Substitutions in a minibinder against an Agathobaculum phage portal protein

Target, the Agathobaculum phage portal protein (possibly a single domain of it): MGGLSAFMAQNVKKPENIKLVVSDRFVDENGKPIEWEVRCISSEENEVLQRDCIRQIPIPGKRNQYRQAADTVLYGRKLAAACTVFPNLNDAELQDSYHVKCAEDLIVKLLSVPGELAAYIDYLEGMCSPNQSLGDLVDEAKN

Starting minibinder, 68 residues: SRFEELLYDIFMMFARDLRRSRSRAGDLRILEEFTRTLRSIYDAVSDGERKEFAEYLIAEFARAVAAR

Folding the sequences together gives this model.
């Protein structure tokens, strides 16, 4: 055994995609709800998404000074777009049928019944987060 | 920086809770918990830039709560 063999990239198990029914409203030709296919994004991908959701906002009363704000609504939509393998949210014909031009807008239209999108995003966040505890994050930040 | 990454991770955990909240009272409880959490970090760090970032995130979360 080469000491680090279990940690070599070619030997490490990769997470498998998950199939689940996200909404009962999308049915096959027999009326059966269609399963969606979902992947877990990597920690690196998630850091990119979080960074992409920081906006610059002018500070009231101070010219040419800005603060950063996290756009948490956009983050949830970008997470859903990144994690959804099927249906293909980047499909042009599907986007056109809902009159949208990007995956982030399409997921909002697909999961338009109140609560559907929020439940899906909540599921995705739980699936993609390691078992981080708030206490561990706070303790590390204090040190 | 690692500090900013940690605080952003905490922010996003609370933002998820806020997204799931179904009442104004729930929203305000989540804001109170976030504020208390970040102030404990604020009090524990000595670096001014870190203190400023913690205050910044408290303010941004409060704006998110107000916008609901």
């Amino acid at each position: 055994m080469g000491g680090l063999s279990a940690f070599m990239a070619q030997n490490v198990k990769k997470p498998e995609n998950i199939k689940l029914v996200v909404s009962d409203r999308f049915v096959d030709e027999n009326g059966k709800p269609i399963e969606w296919e979902v992947r877990c994004i990597s920690s690196e991908e998630n850091e990119v998404l979080q960074r992409d959701c920081i906006r610059q906002i002018p500070i009231p009363g101070k010219r040419n000074q800005y603060r950063q704000a996290a756009d948490t609504v956009l983050y949830g939509r970008k997470l859903a777009a990144a994690c959804t393998v099927f249906p293909n949210l980047n499909d042009a014909e599907l986007q056109d049928s809902y009159h949208v031009k990007c995956a982030e807008d399409l997921i909002v239209k697909l999961l338009s019944v109140p609560g559907e999108l929020a439940a899906y995003i909540d599921y995705l966040e739980g699936m993609c987060s390691p078992n981080q505890s708030l206490g561990d994050l706070v303790d590390e930040a204090k040190n | 920086s690692r500090f900013e990454e940690l605080l952003y991770d905490i922010f996003m955990m609370f933002a998820r809770d806020l997204r799931r909240s179904r009442s104004r009272a729930g929203d305000l409880r989540i804001l109170e918990e976030f504020t208390r959490t970040l102030r404990s970090i604020y009090d524990a760090v000595s670096d001014g830039e870190r203190k400023e970032f913690a205050e910044y995130l408290i303010a941004e979360f409060a704006r998110a709560v107000a916008a609901r």

The site combined target helices with a stretch of strand. The binder's first helix laid nonpolar side chains against target L134, L137, V138 and A141, reached across to A70, T72 and Y75, and paired arginines with the target's acidic D122, E125 and E140. Its second helix met the target around K142, and its third lay against the strand at R67, Q68 and A69. All structures and outcomes here were computed, and none was checked by experiment.

Mutant 1 combined R to L at position 16 with Y to M at position 56, and it outperformed the starting design in silico by a wide margin. In the first helix, R16 had rested against target E125, whereas L16 settled on T72 and Y75. In the third, M56 kept contact with target Q68 but gave up the tyrosine's backbone hydrogen bonds. Binder D9 also gained a salt bridge to target R51, while binder R20 lost one to D122. Leucine plausibly suited the threonine methyl and the aromatic ring, but neither substitution was tested alone. Both were carried forward in the incumbent, the best design so far.

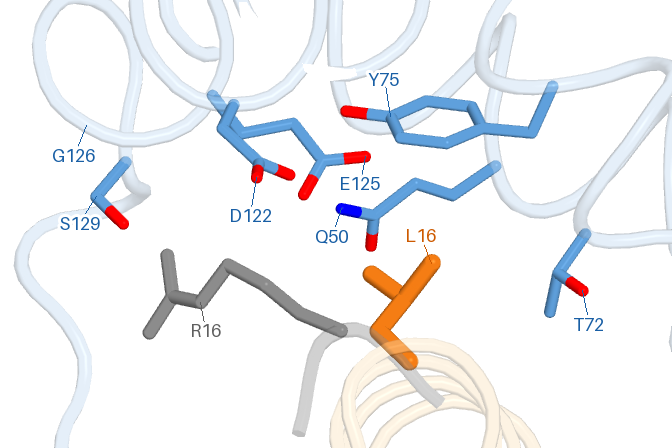
R to L at position 16, with the old side chain in gray, the new one in orange, and target residues including T72, Y75 and E125 in blue. In every panel, a dashed line is a polar contact in that particular model; the discussion ignores those that don't recur across predictions.

Mutant 2, L to I at position 6, left predicted affinity about where it was. The isoleucine retained the leucine's contacts with target E140 and A141 and added L137, but binder D9 came away from L137 and binder I10 from V138. The gain and the losses may have cancelled out, and the incumbent stayed.

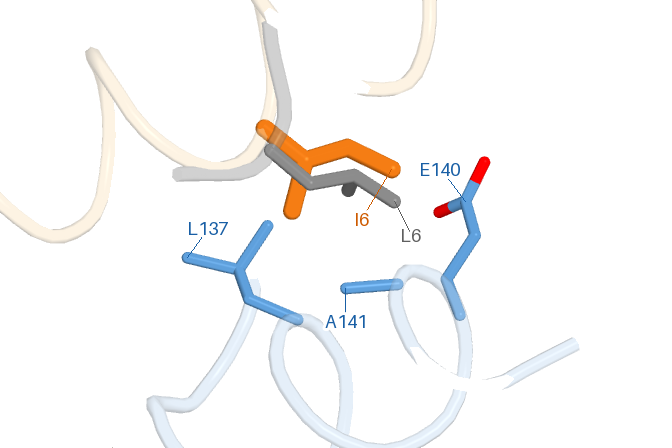
L to I at position 6, beside target L137, E140 and A141.

Mutant 3 paired I to W at position 10 with R to H at position 19 and was a far poorer predicted binder. It could not be placed reliably on the target. In the incumbent, I10 sat among target L134, L137 and V138, while R19 bonded to the backbone of target T72 and paired with E125. Tryptophan may have been too bulky, or histidine too short and too weakly charged; the two effects could not be separated.

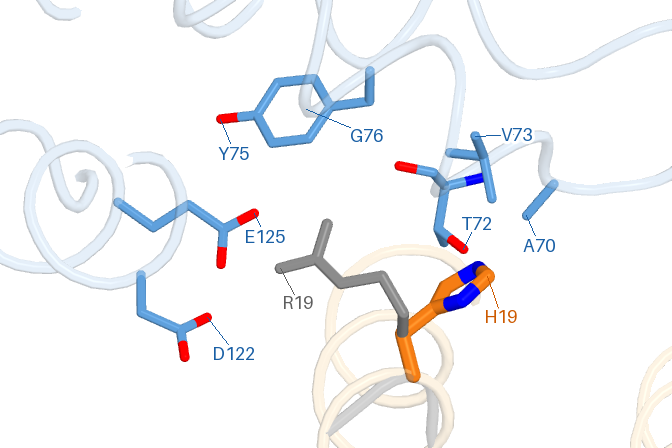
R to H at position 19, overlaid on the earlier design's pose, near target T72, Y75, D122 and E125.

With mutant 4, D to R at position 9, predicted affinity increased. The aspartate had formed a salt bridge with target R51. The arginine formed one with target E47 instead, hydrogen-bonded to Q132 and still touched L137. Binder Y8 gained contact with R51, and binder R2 no longer sat close to that like charge. The longer side chain probably helped by reaching new polar partners while its stem covered the leucine. This mutant became the incumbent.

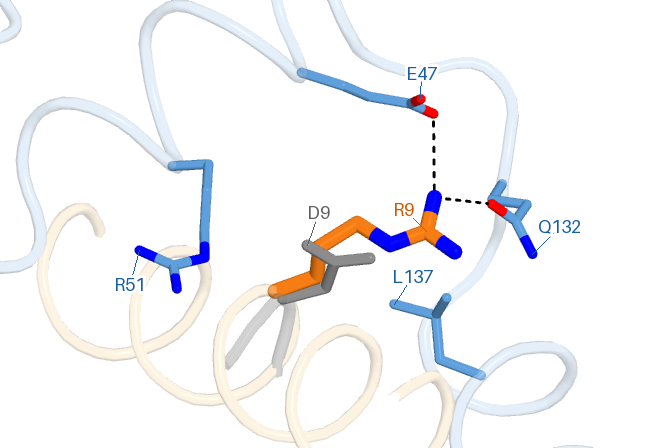
D to R at position 9, among target E47, R51, Q132 and L137.

Mutant 5, A to M at position 15, was inferior by the score. The alanine had only grazed target A70 and T72, and methionine made fuller contact with both. However, binder E60 lost its packing against target R67 and its hydrogen bond to the Q68 backbone, suggesting that the added bulk nudged the binder away from the strand.

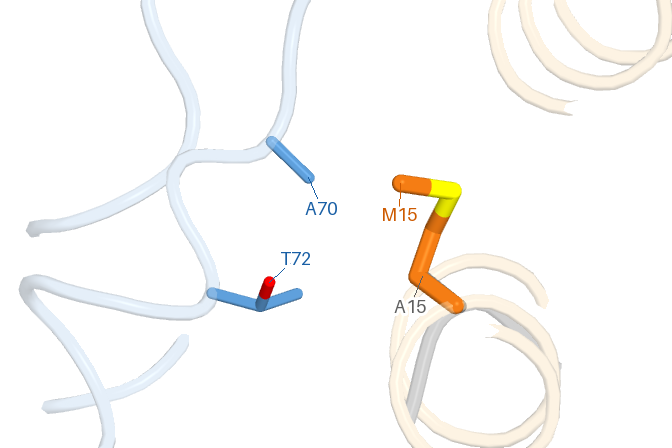
A to M at position 15, facing target A70 and T72.

Mutant 6, L to R at position 6, was level with the incumbent in silico and was not kept. The arginine formed a salt bridge with target E140 but lacked the leucine's contact with A141, and binder R2 lost its own bridge to E140. One arginine appeared simply to have taken over from another.

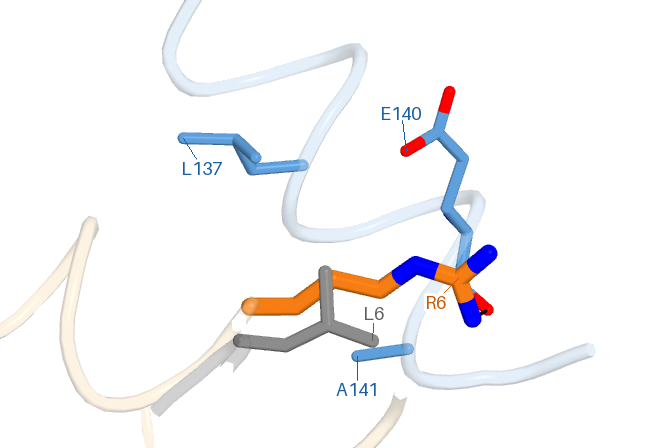
L to R at position 6, with target L137, E140 and A141.

In mutant 7, E to Y at position 60, predicted affinity decreased sharply. The glutamate in the third helix had made a salt bridge with target R67 and a hydrogen bond to the Q68 backbone. Tyrosine made neither and lay against target I57 and A69. The first helix also lost interactions with target R51 and E47. Aromatic packing seemed a poor exchange for the polar links to the strand.

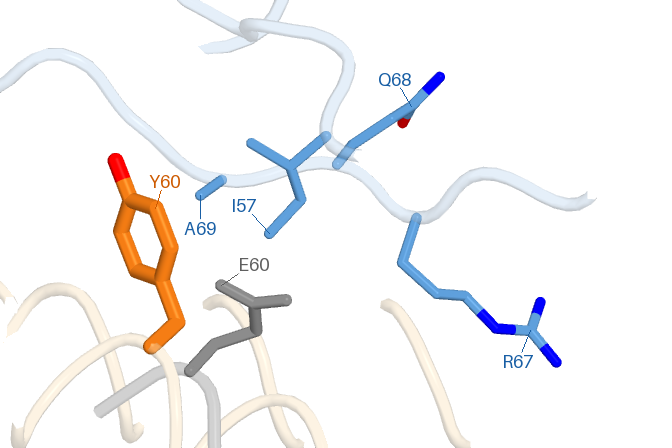
E to Y at position 60, near target I57, R67, Q68 and A69.

Mutant 8, M to L at position 12, greatly underperformed the incumbent in silico. Methionine had reached target Q50, C53, I54 and A70, whereas leucine touched only Q50 and Y75. Binder Y8, R19 and E60 lost interactions too. Although both side chains are nonpolar and similar in volume, this spot probably needed the length and flexibility of the unbranched one.

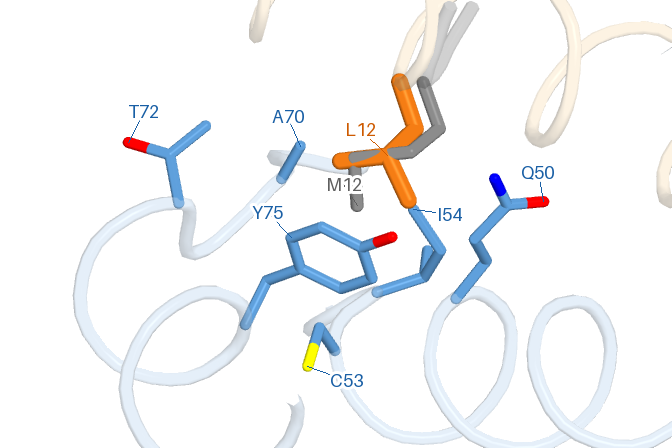
M to L at position 12, among target Q50, C53, I54, A70 and Y75.

Mutant 9 carried L to I at position 6 together with E to W at position 60, and it was far inferior by the score. No dependable model of the complex emerged. Suspicion fell on the tryptophan, which removed the charge paired with target R67, because another aromatic at position 60 had already fared badly and the isoleucine had been neutral in an earlier design.

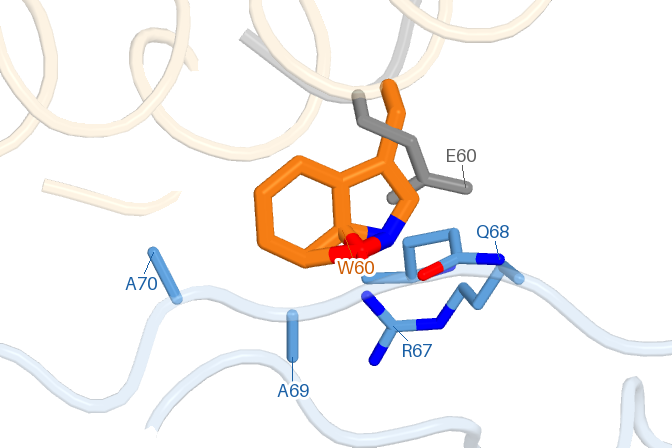
E to W at position 60, alongside target R67, Q68, A69 and A70.

Mutant 10, R to H at position 2, was neither a better nor a poorer predicted binder. A hydrogen bond to target E140 replaced the salt bridge, and binder R9 lost its packing against target E47. This end of the first helix apparently tolerated either kind of polar contact. The incumbent kept R2.

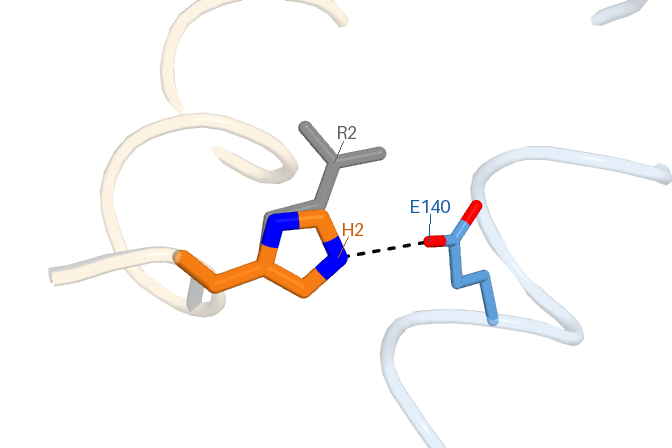
R to H at position 2, opposite target E140.

Mutant 11, M to F at position 56, brought a large decrease in predicted affinity. Both side chains lay against target Q68 and no other contact changed, so the contacts did not explain the result. A rigid ring may have fitted less easily than a flexible chain.

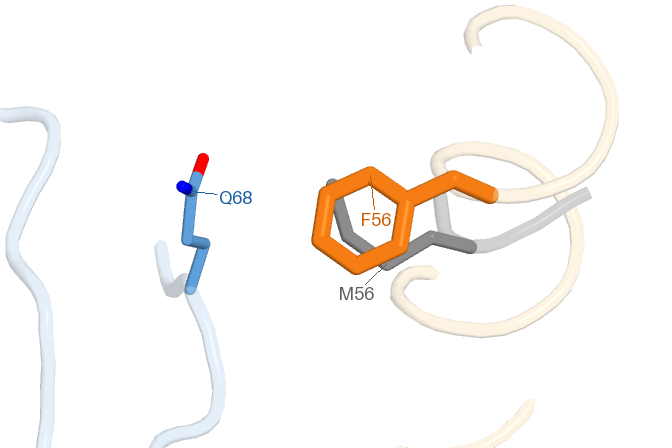
M to F at position 56, next to target Q68.

Mutant 12, L to A at position 57, proved a much poorer predicted binder. The leucine had only brushed target Q68, and alanine had no consistent contact with the target. Yet binder M56 lost its packing against Q68, E60 its bond to the Q68 backbone, and Y8 its contact with target R51. The leucine may therefore have mattered indirectly, by holding the third helix in position.

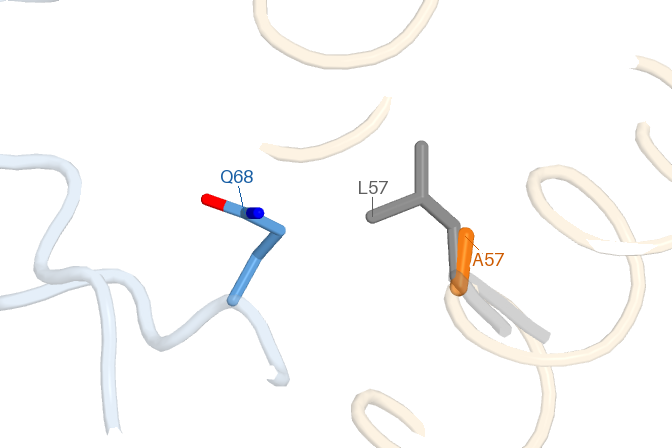
L to A at position 57, near target Q68.

Mutant 13, I to L at position 41, underperformed in silico. From the second helix, either isomer touched target V138, A141 and K142. Elsewhere, binder I10 slipped off V138 and binder E60 lost its hydrogen bond to the Q68 backbone. Moving the side chain's branch point may have altered how the helices sat.

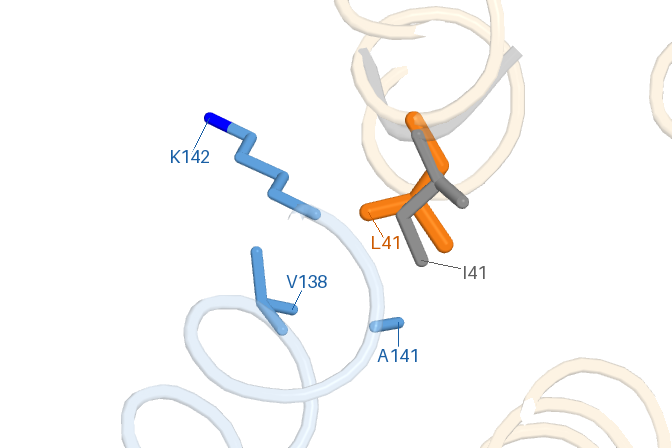
I to L at position 41, against target V138, A141 and K142.

Mutant 14 joined E to D at position 5 with L to T at position 57, and predicted affinity decreased steeply. Its placement on the target was too uncertain to interpret. Aspartate may have been too short to maintain the glutamate's salt bridge with target R51, and threonine may have supported the third helix poorly. Either or both could have been responsible.

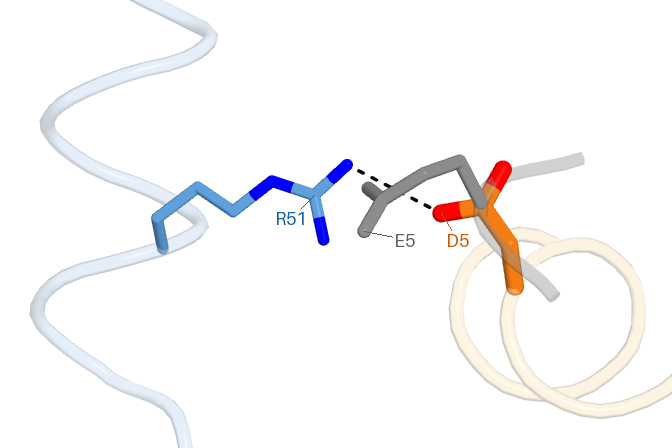
E to D at position 5, opposite target R51.

Mutant 15, L to I at position 6 on its own, was superior by the score and became the incumbent. As in mutant 2, isoleucine added target L137 to E140 and A141, while binder I10 lost V138. This time position 9 held arginine and kept its contact with L137, which may explain why a previously neutral substitution now helped. The result also pointed to W60 as the cause of the decline in mutant 9.

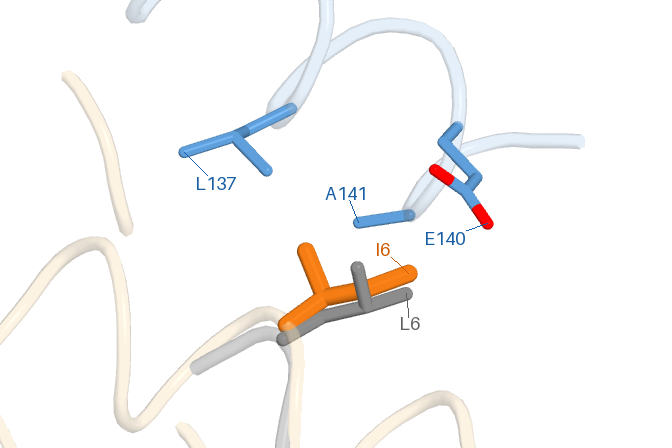
L to I at position 6, shown with target L137, E140 and A141.

Mutant 16, E to M at position 5, was a far poorer predicted binder than the new incumbent. Methionine still lay against target R51 but could not form the glutamate's salt bridge, and binder Y8 lost contact with R51 as well. A salt bridge gained between binder E60 and target R67 did not compensate. The negative charge at position 5 seemed to matter more than packing alone.

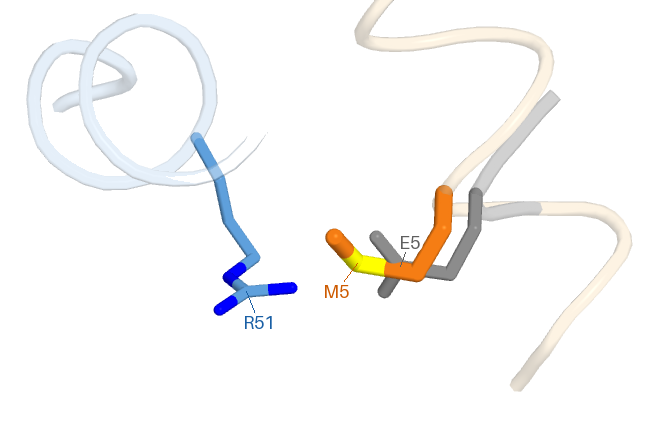
E to M at position 5, beside target R51.

The best design overall was mutant 15, which far outperformed the starting design in silico and had a confidently predicted interface. It carried L to I at position 6, D to R at position 9, R to L at position 16 and Y to M at position 56.

Final sequence: SRFEEILYRIFMMFALDLRRSRSRAGDLRILEEFTRTLRSIYDAVSDGERKEFAEMLIAEFARAVAAR

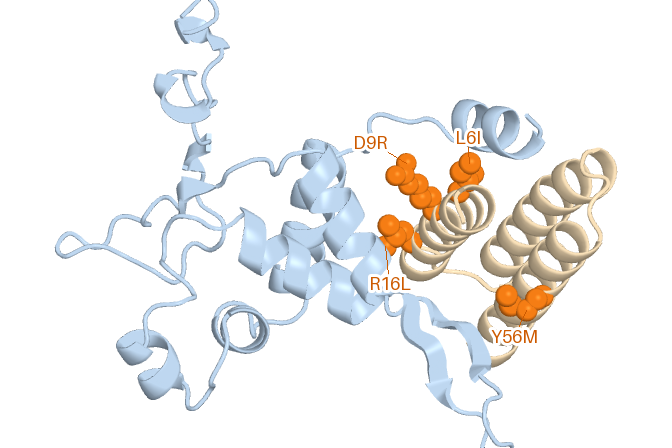
The whole final complex, with the target in pale blue, the binder in pale orange, and side chains that differ from the start as orange spheres.

The predictions favored a first helix with closely fitted nonpolar side chains: I6, I10, M13 and F14 along the target helix from L134 to A141, a flexible M12 reaching target C53 and I54, and L16 on target T72 and Y75. In the other helices they favored isoleucine at 41, methionine at 56 and a supporting leucine at 57, although the gain from L16 and M56 was seen only jointly. Around this packing they favored complementary charges, with binder E5 facing target R51, R9 facing E47, and E60 beside R67 and the Q68 backbone. Binder R19 paired with target D122 and E125 but was never changed alone.

Position 2 tolerated histidine and position 6 arginine, with no predicted gain. The predictions disfavored aromatic rings at 56 and 60, the bulk of methionine at 15, trimming 57 to alanine and removing the charge at 5. Even a conservative change to leucine at 12 or 41 decreased predicted affinity, so side-chain shape appeared to matter to this target as well as nonpolar character.